Client: The target is a bacterial bifunctional deaminase-reductase C-terminal domain-containing protein from Candidatus Roizmanbacteria.

Target sequence: MKKILYMAQSANGYIALPDDETPWTDSEWAEYEKKVQEVGNIIIGRRTYDRLTPEGFISIGSPDVVVVTTKDLTPKFPKTHAAHSIEDACAHLSSKGYNECFIGGGSQLNKSALEADLIDEIFLDIEPKIFGKGLPLFAESDINLDLELITIRQTGQNTMQLHWRVLHK

Starting nanobody, numbered sequentially along the chain: EVQLLESGGGLVQPGGSLRLSCAASGRRFSSLDMAWFRQAPGKERELVSEIKKDGSTYYADSVKGRFTISRDNSKNTLYLQMNSLKPEDTAVYYCNAKSREIPISVHYWGQGTLVTVSS

Modelled complex:
């Protein structure tokens, strides 16, 4: 099963403002939502799941949702599964026969996936913005990995997407 | 968190006008996509109009030419000007905000304001 990280970021490397706001273009949000819909699943943290609204769930195609949490979870949507780790989340989705899984992100979840060596491909949308403060793509980690470029494409008037393969240790 | 408070509802005669307001707080208003929804008794909630953060607008066919959505980013306020009101416009009107908060979209709702159009 291919494990995919898909994020948008500012030109200077932030995936969100400090309050989780993402002032991305509508075309970027459409690309993101379409990718979740194609994959049919998403892995998210507990705080993200608590914020997810019915409209937001429908907008990404009502996917299988795996919530990474060590605490008990009362599901609020169909097809919700609680996993104690990113490894368990990936194992659950693999057991359901998925060819791909979607790491929904946030800096901390991305760090956990990076440290577990559980990212196969990265899609990074570069938005035409500079943030003075923000959330990094990965929360601070000692891990260093090399990437292999698969493709670069222009995705809008002022936007591009970088697509890498992660070279595993 | 986004908090939304609607006002301006009331009783009006057919052909009359009302202006709804929605005060927003808790996040940067200029980054929110804003909308009005309505729900008549026994019916599903329906989209009336939307105004995106870039200023682009959408209107349901049932209200085009009669309703005008607008926003004032300096006052953190969404408006709906409703003209040529009809009895079928009777509903609770809800303010909605869509916030794009990584990695998801979050929808926030007000408590609603009642509009009654009758003789």

Consultant: Every structure and outcome here is computed, and none is measured.

Client: The first candidate swaps the binder's Ser31 to Glu and Glu101 to Asn. What happens?

Consultant: Ser31, in CDR1, hydrogen-bonds to the target's Glu21, and Glu101, in CDR3, salt-bridges its Arg51. Predicted binding is much weaker, with no reliable pose. Placing an acid beside Glu21 or losing the bridge could be responsible. The starting design remains the current lead.

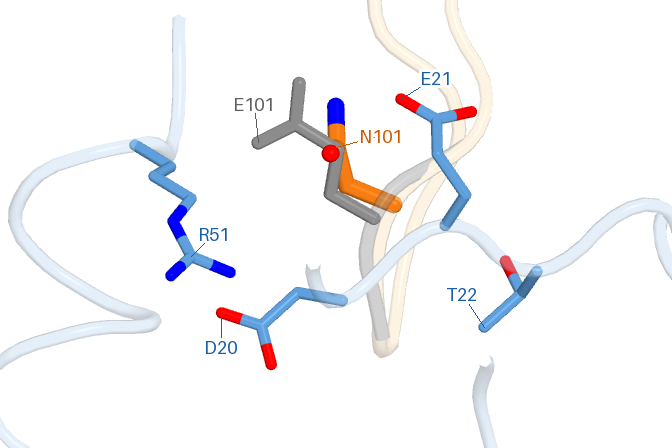
Glu101 to Asn near target Glu21 and Arg51, with the old side chain gray, the new one orange and target residues blue. Throughout, dashed lines are the polar contacts of just the one model drawn; the discussion ignores those that don't recur across predictions.

Client: What about Arg27 to Trp, Arg28 to His and Arg100 to Ile?

Consultant: Arg27 pairs with the target's Asp19, and Arg28 grazes its Glu21. Arg100 bonds to target Thr22 and Trp24, bridges Asp26 and rests on Trp29. Predicted affinity decreases sharply, and the placement is uncertain. Stripping positive charge from a binder facing so many acids is a plausible cause.

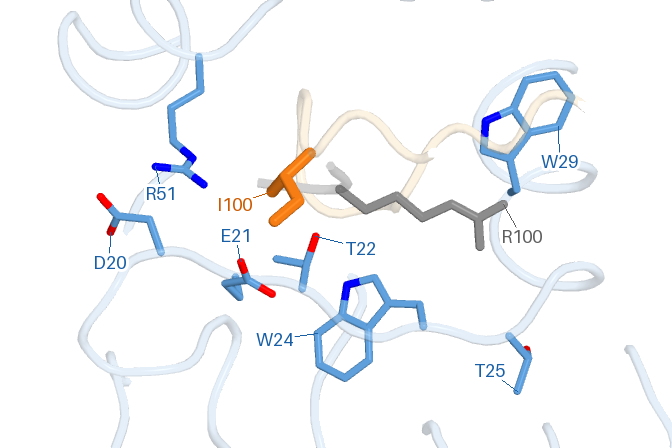
Arg100 to Ile near target Thr22, Trp24 and Trp29.

Client: And Arg100 to Lys, Ile102 to Leu and Pro103 to Leu?

Consultant: Next to Arg100, Ile102 nestles among target Met7, Ile15, Ala16, Asp20 and Thr22. Pro103 lies against target Thr48 and Gly104, its backbone bonded to Tyr32. This candidate is far inferior by the score and has no dependable pose. Charge is preserved, so shape may matter, perhaps the bend that proline imposes.

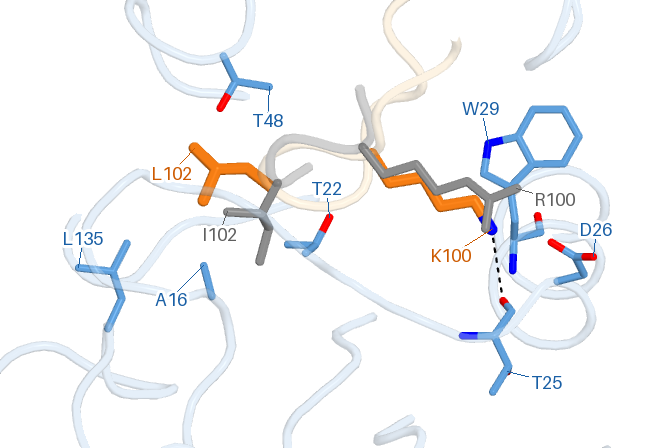
Ile102 to Leu and Arg100 to Lys near target Ala16, Thr22 and Trp29.

Client: Next are Lys53 to Arg, Arg100 to Tyr and Glu101 to Leu.

Consultant: Lys53, in CDR2, only brushes target Trp24 and Asp26, while Arg100 and Glu101 bridge to Asp26 and Arg51. Predicted binding is stronger, making this the current lead. Arg53 bonds to the Trp24 backbone and pairs with Asp26. Tyr100 keeps the Thr22 bonds and Trp29 packing, and Leu101 lies against target Asp20, Glu21 and Arg51. Packing and a relocated salt bridge may outweigh the lost charge pairs, though no swap can be credited alone.

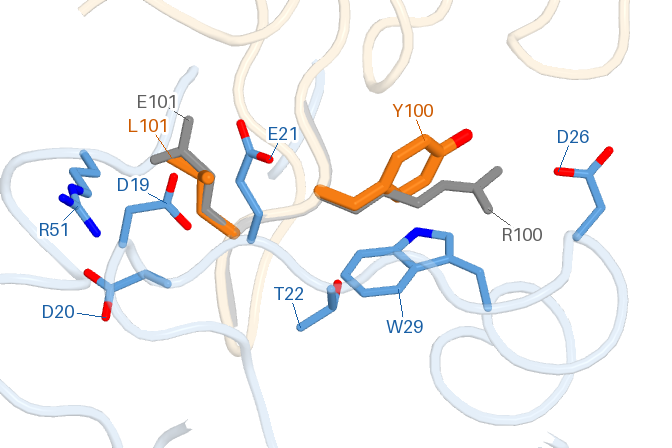
Arg100 to Tyr and Glu101 to Leu near target Asp20, Trp29 and Arg51.

Client: From there, how do Leu101 to Val, Pro103 to Leu and Ser105 to Lys fare?

Consultant: Leu101 and Pro103 cover target Arg51 and Thr48 respectively, while Ser105 skims Trp29 and Glu33. The result is expected to be a much weaker binder, with no trustworthy pose. Proline's replacement is again a suspect, but valine's shorter reach or lysine's bulk could also hurt.

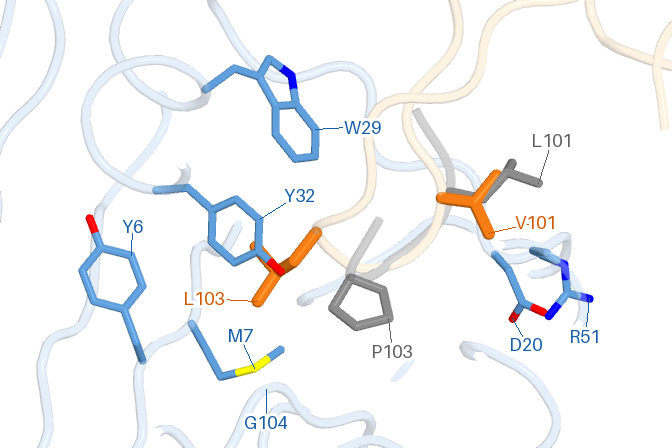
Pro103 to Leu and Leu101 to Val near target Tyr32, Arg51 and Gly104.

Client: Suppose we take Arg28 to Ser, Ile102 to Phe and Ile104 to Tyr.

Consultant: Arg28 now bridges to target Glu21. Ile102 sits by target Met7 and Ala16, and Ile104 against Thr48, Arg51 and Leu52. Predicted affinity decreases steeply, and the binder cannot be placed with confidence. The rings may crowd the tip of CDR3, and serine gives up the charge.

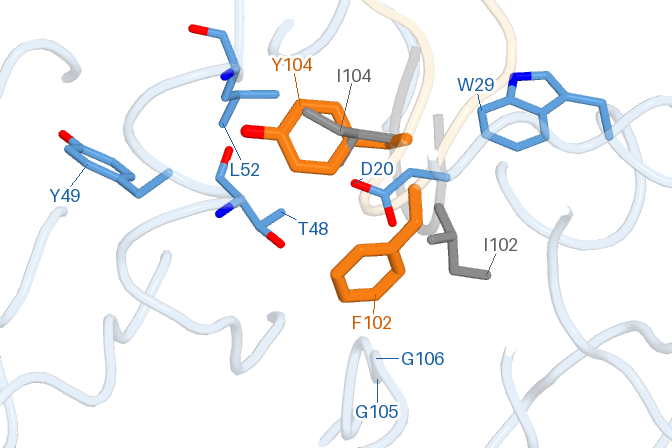
Ile102 to Phe and Ile104 to Tyr, overlaid on the earlier design's pose, near target Asp20, Thr48 and Leu52.

Client: How about Ile102 to Val and His107 to Phe?

Consultant: Ile102 touches target Met7, Ala16, Asp20 and Thr22. His107 rests on target Glu55, its backbone bonded to Thr53. The pair is superior by the score and becomes the current lead. Val102 gives up Met7 and Thr22 but keeps Ala16 and its backbone bond to Asp20. Phe107 extends onto target Gly56, and Pro103 now reaches Gly105. A trimmer tip may seat better, or the ring may cover the helix better.

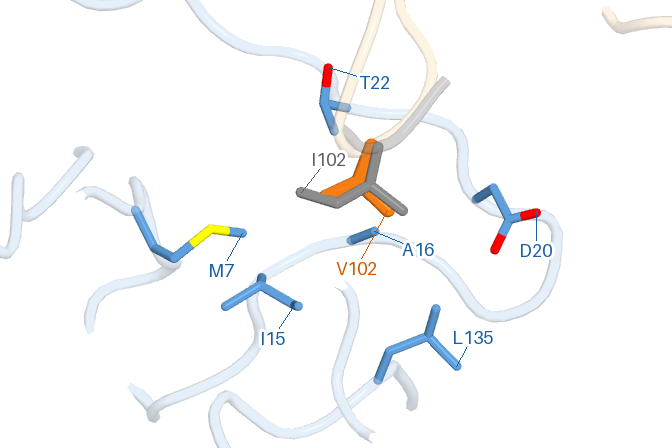
Ile102 to Val near target Met7, Ala16 and Asp20.

Client: Then Arg28 to Tyr, Tyr100 to Ala and Ile104 to Val?

Consultant: Arg28 pairs with target Asp19 and Glu21, Tyr100 leans on Trp29, and Ile104 on Thr48 and Leu52. Predicted binding is far weaker, and no convincing pose emerges. The smaller side chains probably leave gaps, while CDR1 loses a charge.

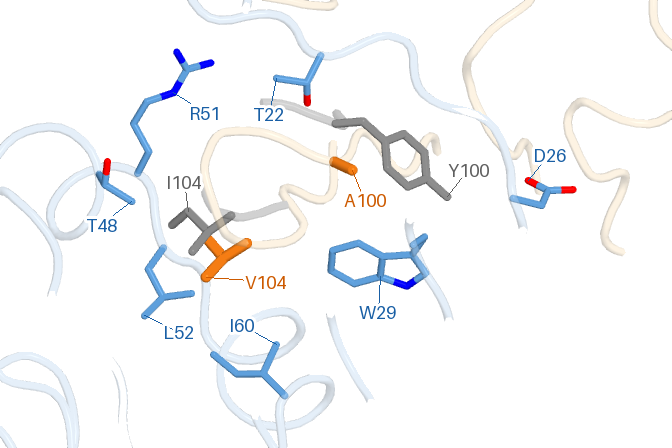
Tyr100 to Ala and Ile104 to Val near target Trp29, Thr48 and Leu52.

Client: What of Tyr100 to Trp, Leu101 to Lys and Ser105 to Trp?

Consultant: Tyr100 and Leu101 cover target Trp29 and Arg51, and Ser105 makes only glancing contact. By the score this is greatly inferior, with its pose unresolved. Tryptophan may be too bulky, and lysine could repel Arg51.

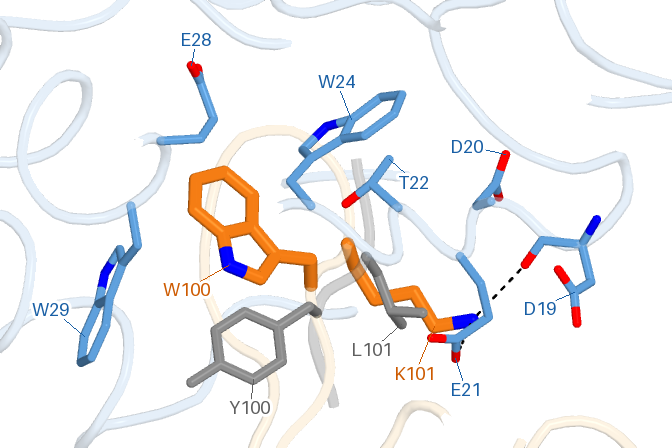
Tyr100 to Trp and Leu101 to Lys near target Asp20, Glu21 and Trp29.

Client: Now Asp54 to Ser, Thr57 to Ile and Lys98 to Arg.

Consultant: Asp54 and Thr57, in CDR2, have no lasting target contact, and Lys98, in CDR3, just reaches target Glu33. Predicted affinity increases, so these swaps join the current lead. Arg98 bridges to Glu33, and Ser54 hydrogen-bonds to target Asp26, although the binder's Lys52 and Arg53 lose their bridges there. Arginine's reach and the removal of an acid near Asp26 may both help. Ile57 stays clear of the target, so contacts reveal no role for it.

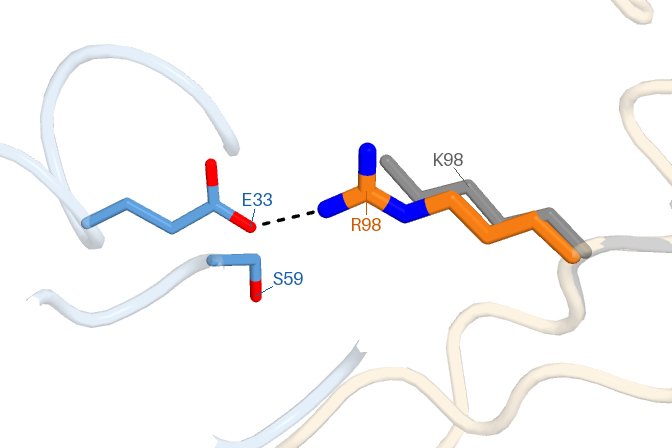
Lys98 to Arg near target Glu33 and Ser59.

Client: What follows from Leu101 to Asp and Phe107 to Thr?

Consultant: Leu101 spans target Asp20, Glu21 and Arg51, and Phe107 covers Glu55 and Gly56. Predicted binding is much weaker. Asp101 bridges to Arg51 but leaves the acids, Thr107 loses Gly56, and the CDR1 arginines lose bonds to target Asp19 and Glu21. The new bridge apparently cannot repay those losses.

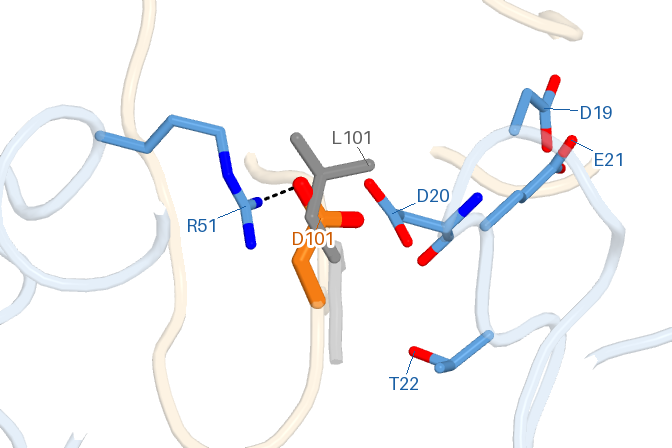
Leu101 to Asp near target Asp20, Glu21 and Arg51.

Client: And Tyr100 to Arg, Leu101 to Glu and Val102 to Gly?

Consultant: Tyr100 rests on target Trp29, Leu101 on Asp20, Glu21 and Arg51, and Val102 on Ala16 and Asp20. This is expected to be a far weaker binder. The original bridges to Asp26 and Arg51 return, but Gly102 holds on only through backbone bonds, and CDR1 loses salt bridges. Reduced packing and a floppier loop are likely costs.

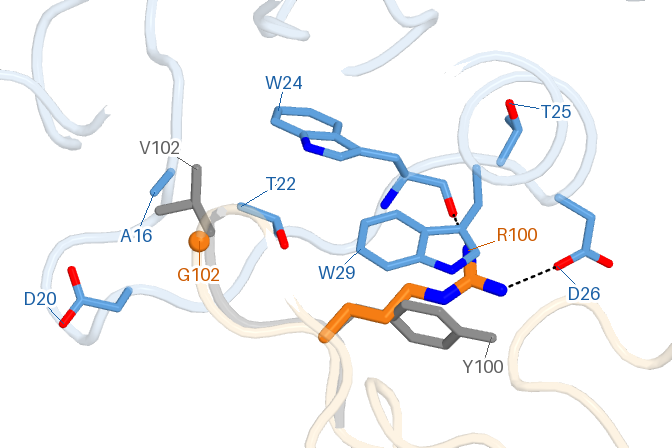
Tyr100 to Arg and Val102 to Gly near target Ala16, Asp26 and Trp29.

Client: Consider Arg98 to Lys, Ile104 to Leu and Ser105 to Trp.

Consultant: Arg98 pairs with target Glu33, Ile104 sits on Thr48, Arg51 and Leu52, and Ser105 lightly touches the nearby helices. Predicted affinity decreases greatly. Leu104 trades Arg51 for target Ile42 and Ile60, while Trp105 packs against Trp29 and Glu55 and bonds to Glu33. But Lys98 loses hold, and CDR1 and CDR2 shed bonds, suggesting that the added bulk shifts the binder.

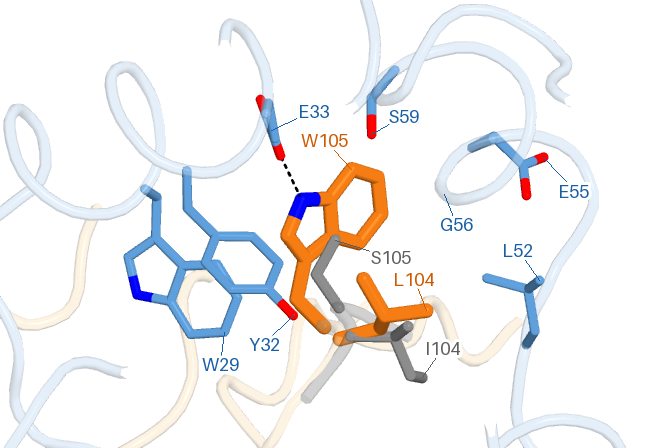
Ile104 to Leu and Ser105 to Trp near target Trp29, Glu33 and Leu52.

Client: What do Arg53 to Val and Phe107 to Asp do?

Consultant: Arg53 bonds to the target backbone at Thr22 and Trp24, and Phe107 lies over Glu55 and Gly56. The candidate is far inferior by the score. Val53 loses contact, Asp107 puts negative charge beside Glu55, and Arg98 releases target Glu33. Lost bonds and repulsion probably compound each other.

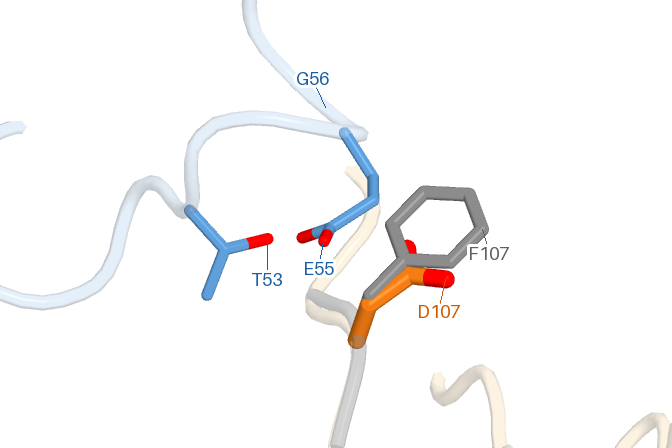
Phe107 to Asp near target Thr53, Glu55 and Gly56.

Client: How about Arg27 to Asn and Arg53 to Asp?

Consultant: Arg27 holds the target's Asp19 backbone and Glu21, while Arg53 holds the same loop farther along. Predicted binding is weaker by a wide margin. Asn27 makes no stable contact, and Asp53 faces the like charge of target Asp26. This acidic stretch seems to favor long, positive partners.

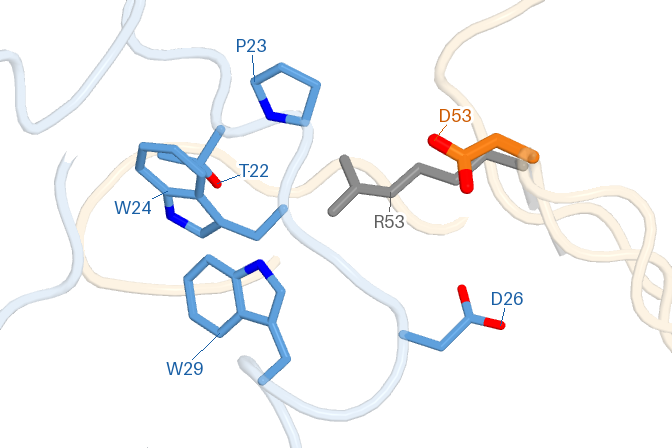
Arg53 to Asp near target Thr22, Trp24 and Asp26.

Client: And Arg28 to Leu with Tyr100 to Arg?

Consultant: Arg28 bridges to target Asp19 and Glu21, and Tyr100 meets Thr22 and Trp29. Predicted affinity decreases, and the current lead stands. Leu28 only grazes Glu21, while Arg100 keeps tyrosine's contacts and adds a bridge to Asp26. The lost CDR1 bridges are the likelier cause, though the swaps are not separated.

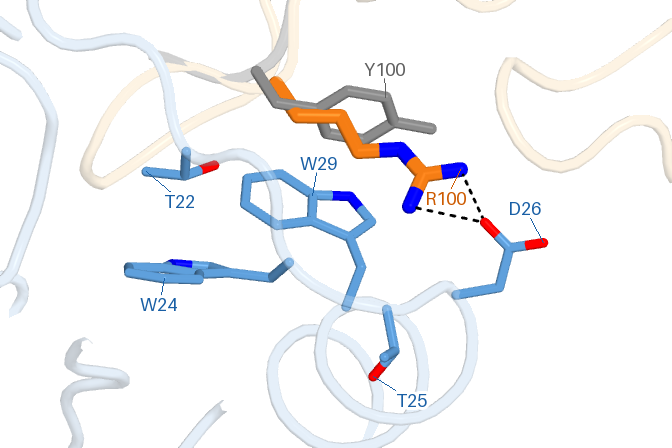
Tyr100 to Arg near target Thr22, Asp26 and Trp29.

Client: Which design is best overall?

Consultant: The current lead, which carries Arg53, Ser54, Ile57, Arg98, Tyr100, Leu101, Val102 and Phe107. It is expected to be a much stronger binder than the start, and its modelled interface is confident.

Its sequence is: EVQLLESGGGLVQPGGSLRLSCAASGRRFSSLDMAWFRQAPGKERELVSEIKRSGSIYYADSVKGRFTISRDNSKNTLYLQMNSLKPEDTAVYYCNARSYLVPISVFYWGQGTLVTVSS

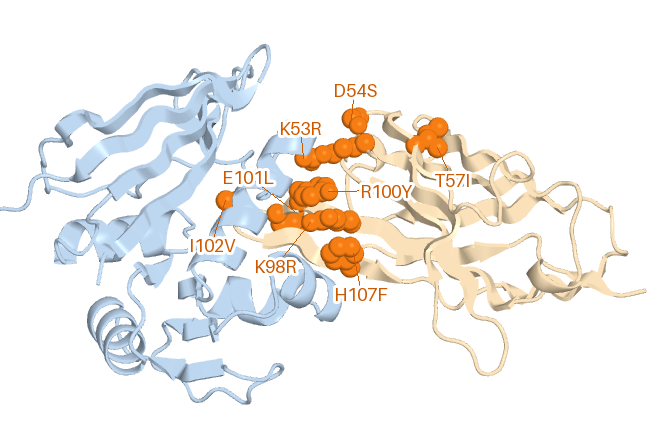
The whole final complex, with the target pale blue, the binder pale orange and side chains that differ from the start as orange spheres.

Client: So what does this target want from a binder?

Consultant: The predictions favor a snug, largely nonpolar CDR3, though the swaps come in groups, so individual preferences are inferred. That means Tyr100 on target Trp29, Leu101 across Asp20, Glu21 and Arg51, and a compact Val102 by Ala16. Pro103 and Ile104 sit against target Thr48, with Ser105 staying small, Val106 on Arg51, and Phe107 and framework Trp109 on Glu55.

Around that core, they favor long, positive side chains: Arg27 and Arg28 for target Asp19 and Glu21, Arg53 for the Thr22 and Trp24 backbone, and Arg98 for Glu33. Small, polar Ser31 and Ser54 suit target Glu21 and Asp26.

They disfavor acids facing the target's acids, bulky rings at binder positions 102, 104 and 105, replacing Pro103, and giving up CDR3 packing for a salt bridge.